Client: What is the target, and where is its binding site?

Consultant: It is a four-helix bundle copper-binding protein from Sphingobacterium. The site is a mostly helical surface where hydrophobic side chains lie among charged ones. The structures and outcomes here are computed predictions, not assay measurements.

Client: The target sequence is: MNQDSLVKACIDETQKCAVACLECAQTCLNEKDLEMLRECIKTDLECAEICEATSKLLIMDSSSSKELVKICLSICEACAAECEKHAEHGMEHCRKCAEACRKCADACRKLVA

The starting design, a 68-residue minibinder, is: MTKKERKELIKELWYQVDKFKQQVLKLLRYLLSKNGKSKKEYDKQIYDMHKQMDKVDDVIDKIIEKSN

Modelled complex:
Amino acid sequence: MNQDSLVKACIDETQKCAVACLECAQTCLNEKDLEMLRECIKTDLECAEICEATSKLLIMDSSSSKELVKICLSICEACAAECEKHAEHGMEHCRKCAEACRKCADACRKLVA
Amino acid sequence: MTKKERKELIKELWYQVDKFKQQVLKLLRYLLSKNGKSKKEYDKQIYDMHKQMDKVDDVIDKIIEKSN
Repeated sequence: MNQDSLVKACIDETQKCAVACLECAQTCLNEKDLEMLRECIKTDLECAEICEATSKLLIMDSSSSKELVKICLSICEACAAECEKHAEHGMEHCRKCAEACRKCADACRKLVA
Repeated sequence: MTKKERKELIKELWYQVDKFKQQVLKLLRYLLSKNGKSKKEYDKQIYDMHKQMDKVDDVIDKIIEKSN
């Protein structure tokens, strides 16, 4: 895959991840047992905003993106790991968010490799 | 927690998330800058982002505490 294709994939995955994380945070805030979801809500909100900014930077100037893409990668990995804990207990919105975060992390990793 | 209290805390949560978004946009503008970049300024931007996430986390804690 050439560099332009990796940038385009990362733009797509960061946009999808931002939406998934925000939806997950909103759904988590409406759950009964918020104590268990504390870290998930935090990582979702952080990840959503970082992914949005990363997508913007990649679109506007991909040559300046490496530092932010590395931050995005780290945050997506943390968010995915947190969401997977709750997906194991049947929380579908967490499973979907973890999936989006893992795909986004993979795209980011390939771009900065 | 009353319906009014929850509405106010959710409003505060989104206010702090918006402030975090503003910090992330400052980092984005720094990275797009054509002027010389400094490690000191980059570290400050990262620190400010983390501090703002602490404030978001504080509001999440308040929502959880008042929800039982």

How do they meet?

Consultant: The binder's first helix runs from target L29 past L45 and I50 to L57. Its second helix covers target E46, K42, R38 and L34.

Client: What does the binder edit L28M+D57P do?

Consultant: The candidate scores about level with the start and is not kept. In the first helix, M28 still meets target L57 but trades K56 for A53. In the second, P57 rests against target K42 as the aspartate did.

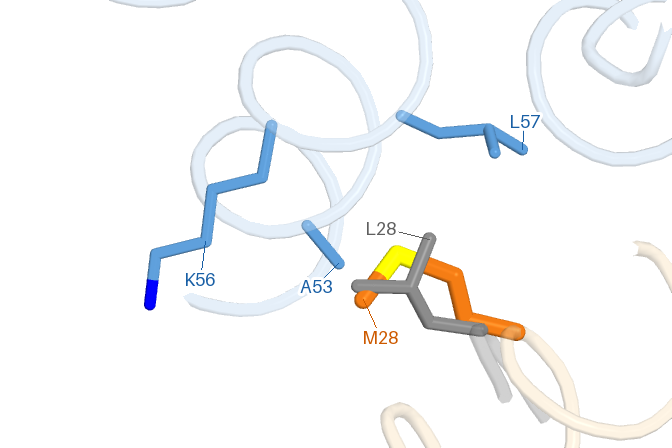
L28M beside target A53, K56 and L57, with the old side chain gray, the new one orange and target residues blue. These views use one predicted model apiece and draw its polar contacts as dashes; some don't hold up in repeat predictions, and the text doesn't count them.

Client: And M53P?

Consultant: It scores far below the start. Either residue touches target E46, so the contacts don't explain the drop. Proline may strain the second helix here, although the candidate containing P57 shows no such cost.

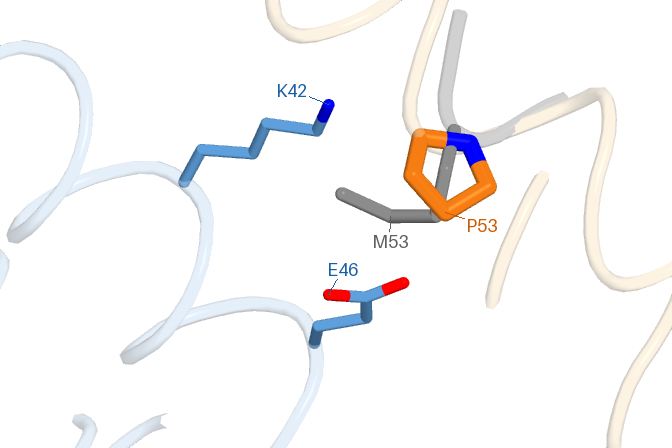
M53P with target K42 and E46.

Client: What about L13R+K21R, in the first helix?

Consultant: The design is much less likely to bind, by the model, and has no reliable placement on the target. Originally, L13 lies against target L29 and L45, while K21 touches E49 and forms a salt bridge with E52. A charge among leucines is a plausible cause, but the two edits aren't separated.

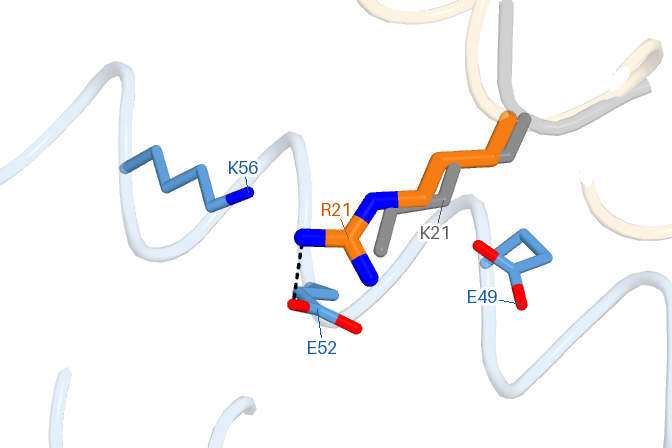
K21R with target E49, E52 and K56.

Client: How does N35G+I64V fare?

Consultant: It scores above the start and becomes the best design so far. Binder position 35 is in a loop, with no lasting target contact either way. Near the second helix's end, V64 keeps the isoleucine's contacts with target L34, E35 and R38, and binder I60 now also meets R38. Glycine may ease the turn, or valine may fit more neatly; neither can be credited alone.

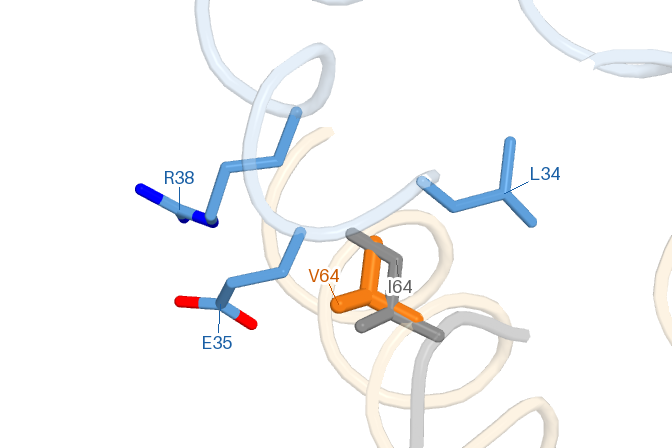
I64V with target L34, E35 and R38.

Client: With those carried forward, what does L25P+L32M do?

Consultant: This candidate falls far below the best design so far. P25 loses the leucine's slight contact with target K56. Where L32 sat against target L57 and M60, M32 only grazes L57, S62 and S64. Binder contacts with target I50 and E67 also go. Proline may distort the first helix, though methionine could contribute to the drop.

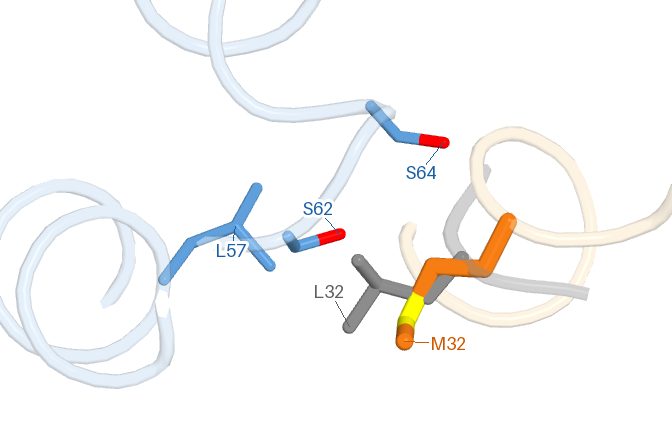
L32M with target L57, S62 and S64, the old binder laid onto the new pose.

Client: And L13Q?

Consultant: By the model, binding is much less likely, and again there is no dependable pose. This single edit puts a polar amide where leucine met target L29 and L45. Together with the arginine candidate, it suggests that this patch needs a hydrophobic partner.

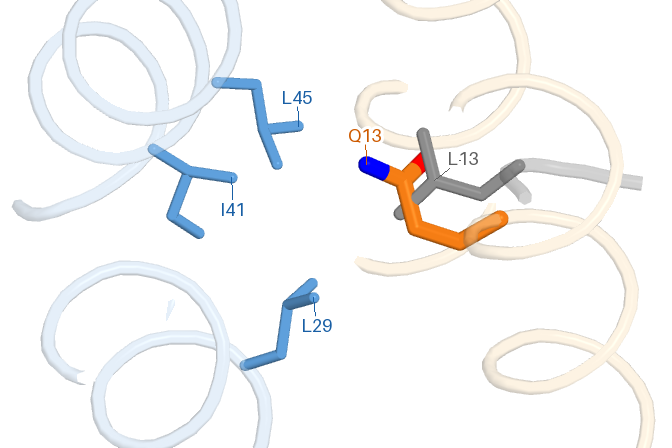
L13Q with target L29, I41 and L45.

Client: What happens with S67Y, near the binder's end?

Consultant: It scores below the best design so far. Serine only brushes target L34, whereas tyrosine lies against both K32 and L34. The added contact brings no benefit, and the reason for the drop is unclear.

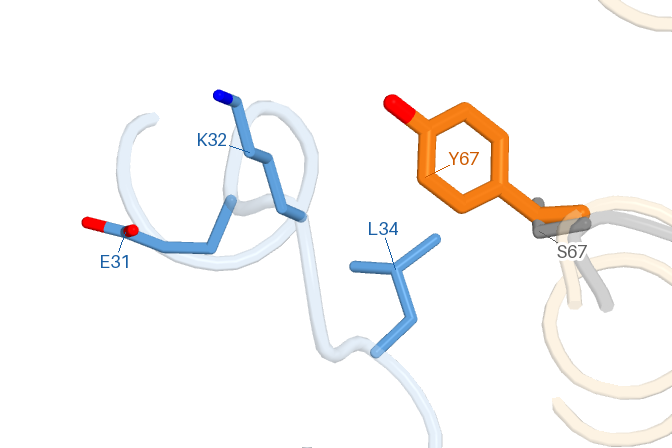
S67Y with target E31, K32 and L34.

Client: How about V56K+I60M, in the second helix?

Consultant: The model makes this one less likely to bind. V56 grazed target L45 and I60 met R38, I41 and K42, but neither replacement holds a steady contact. The binder shifts: its R6 loses a hydrogen bond to target N30, L13 leaves target L29, and W14 leaves target L22. Either longer side chain might disturb the fit.

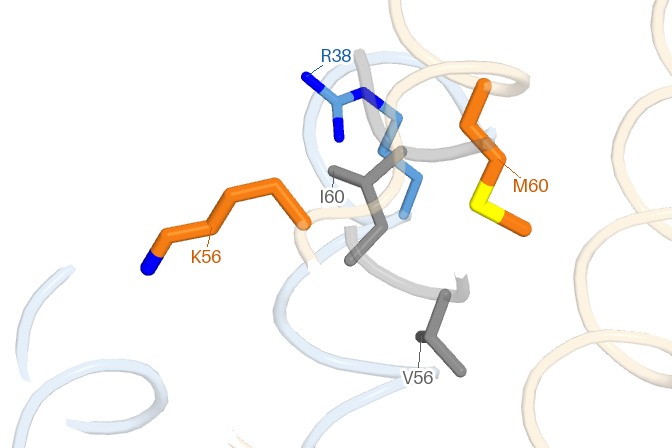
I60M and V56K with target R38, the old binder laid onto the new pose.

Client: And R6V+V64T?

Consultant: That scores below the best design so far. Early in the first helix, R6 hydrogen-bonds to target N30 and the backbone of L29, which valine's side chain cannot do. The more polar T64 keeps target L34 and R38 but loses E35. Either loss could matter.

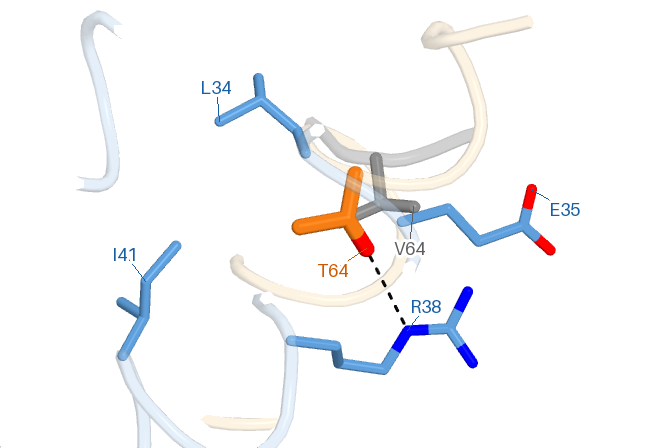
V64T with target L34, E35, R38 and I41.

Client: What does V17M+N68A give?

Consultant: An essentially unchanged score, so it is not kept. In the first helix, M17 meets target L45 and E49 just as valine does, suggesting room for a longer hydrophobic residue. At the binder's tip, A68 gives up only a faint contact with target E35.

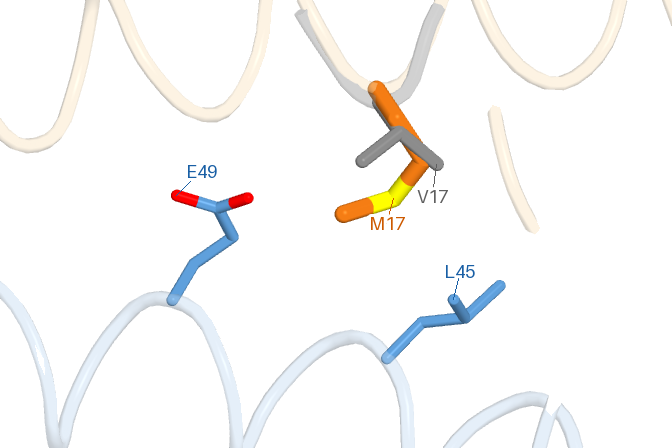
V17M with target L45 and E49.

Client: What about I60V?

Consultant: It is more likely to bind, by the model, and becomes the best design so far. Valine, one carbon smaller, stays against target I41 and K42 but leaves R38. Binder D61, already salt-bridged to target R38, gains a second bridge to K42. The smaller neighbor may let those charges settle together.

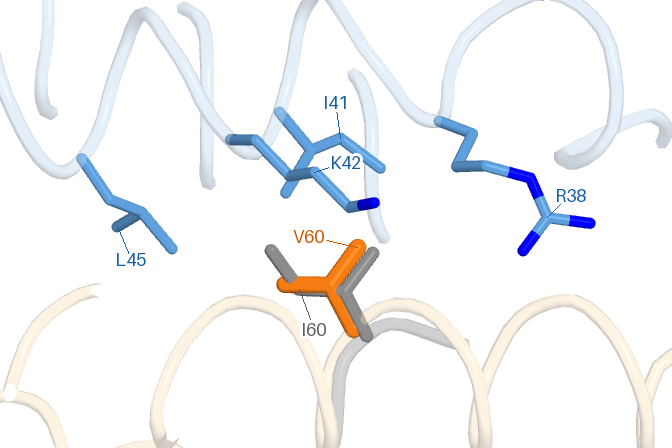
I60V with target R38, I41, K42 and L45.

Client: On that design, what does D61S do?

Consultant: It scores below the best design so far. Short, neutral serine loses both salt bridges and only skims target R38. This positively charged spot appears to favor an acidic partner.

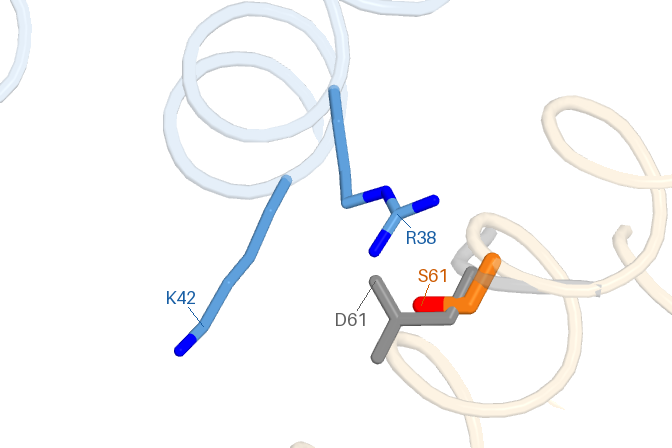
D61S with target R38 and K42.

Client: And L28K?

Consultant: The score hardly moves, and the edit is not kept. Lysine loses target K56 but still meets L57, perhaps through the hydrocarbon part of its side chain. Binder V24 gains target A53, while binder I63 loses target L29.

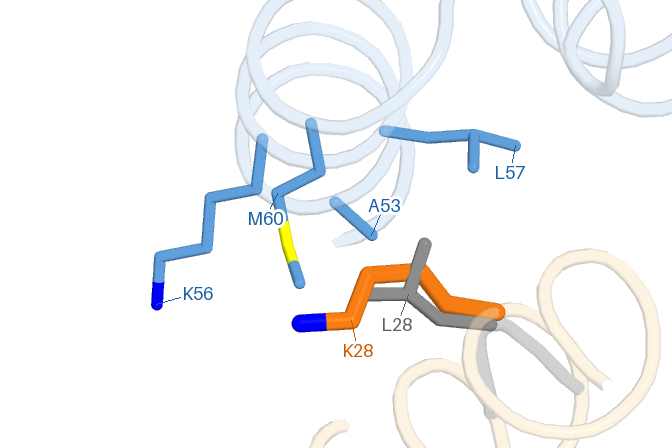
L28K with target A53, K56, L57 and M60.

Client: How does D61Q compare?

Consultant: The model rates it less likely to bind than the best design so far. Glutamine touches and hydrogen-bonds to target R38, but both of the aspartate's salt bridges are gone. Binder D57 picks up a bridge to R38, apparently without making up the loss.

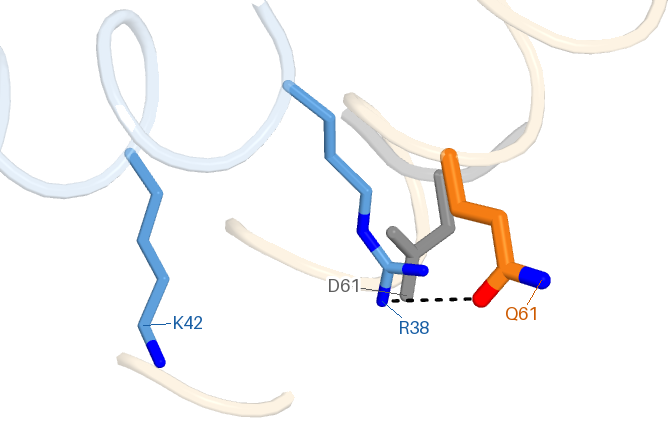
D61Q with target R38 and K42.

Client: What about G36A?

Consultant: It scores about the same and is set aside. Neither residue makes lasting target contact from this binder loop, which seems to tolerate the added methyl group.

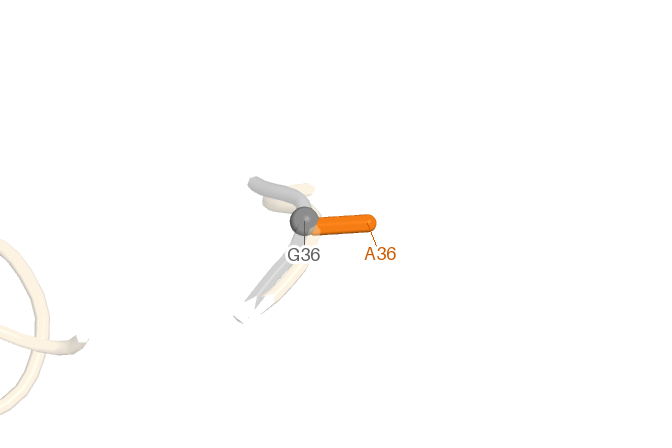
G36A, with no target residue close enough to be drawn.

Client: And K39R?

Consultant: There is no real change in score, so lysine stays. The swap preserves a positive charge early in the second helix, where neither side chain engages the target.

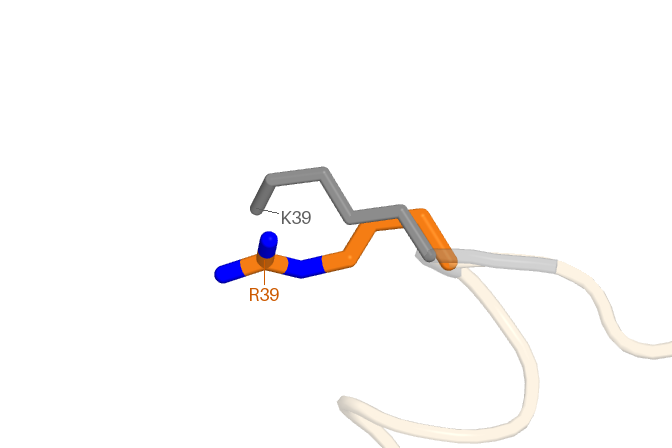
K39R, with no target residue close enough to be drawn.

Client: What does L28K+V60I do?

Consultant: This candidate scores below the best design so far. K28 again keeps target L57 and loses K56. I60 adds target R38 to I41 and K42, while binder D61 loses its bridge to K42. Since L28K alone is neutral and I60V is a gain, the restored isoleucine is the likely cause.

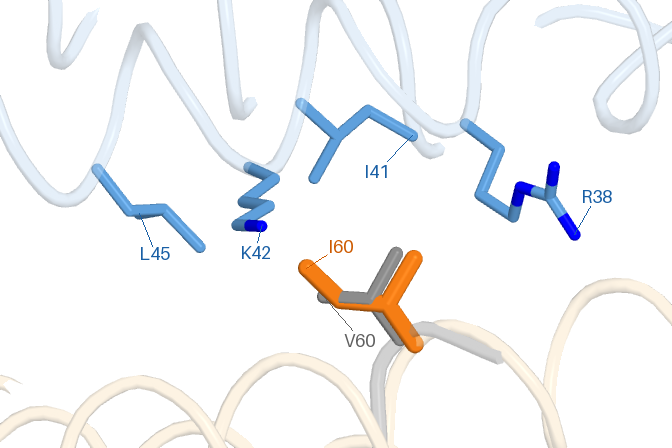
V60I with target R38, I41, K42 and L45.

Client: How about I10L?

Consultant: It comes out roughly even and is not kept. In the first helix, leucine sits more fully against target L29 than isoleucine does, without a predicted benefit.

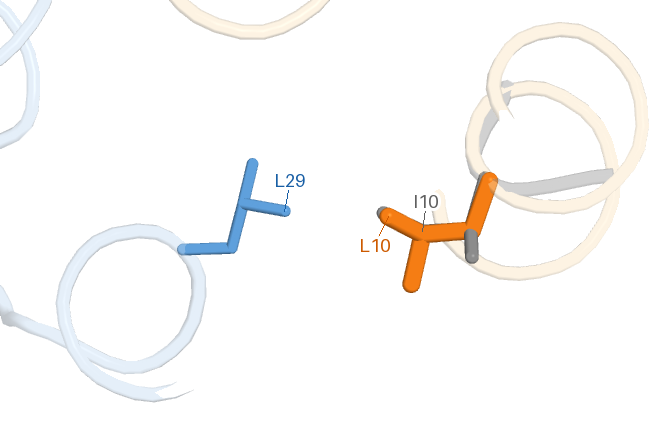
I10L with target L29.

Client: And D43N+D61Q?

Consultant: By the model, it is less likely to bind. Binder position 43, in the second helix, has no steady target contact either way. Q61 again exchanges the two salt bridges for a hydrogen bond and contact with target R38. D61Q alone also scores lower, so it is probably responsible.

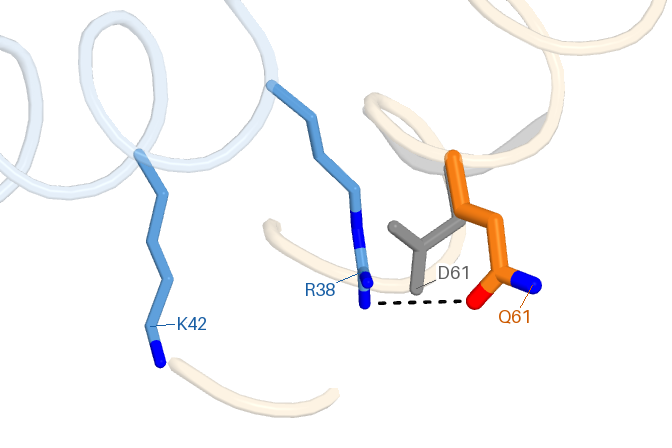
D61Q with target R38 and K42.

Client: Which design is best overall?

Consultant: The one carrying N35G+I60V+I64V. It scores above the start, and its interface is predicted with confidence.

Its sequence is: MTKKERKELIKELWYQVDKFKQQVLKLLRYLLSKGGKSKKEYDKQIYDMHKQMDKVDDVVDKIVEKSN

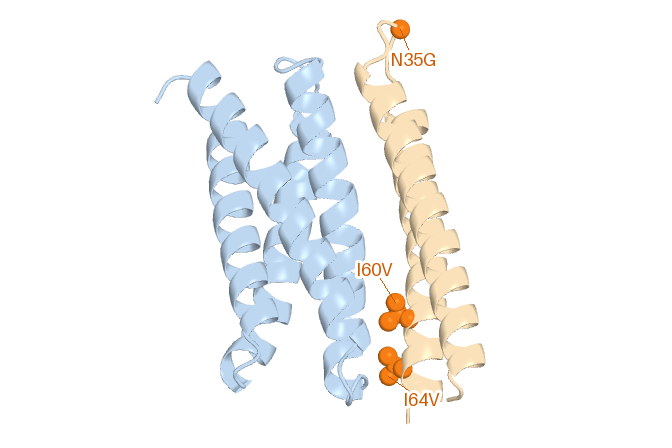
The whole final complex, with the target pale blue, the binder pale orange and side chains that differ from the start as orange spheres.

Client: So what does this target want from a binder?

Consultant: The predictions favor hydrophobic side chains along the first helix, most clearly leucine at 13 against target L29 and L45. Binder W14, V17, F20, V24, L31 and L32 extend that surface from target L22 to M60, though they are not tested singly. Nor are binder R6, which hydrogen-bonds near target N30, and K21, which pairs with target E49 and E52. Position 28 appears more forgiving.

On the second helix, the predictions favor aspartate at 61, facing target R38 and K42, and valine over isoleucine at 60. Valine at 64, against target L34, is favored in combination with glycine at 35.

They argue against polar or charged residues at 13, neutral ones at 61, proline at 53 and tyrosine at 67, and, less certainly, proline at 25. Extra contact alone brings no predicted gain; compact hydrophobic side chains beside well-matched charges fare best.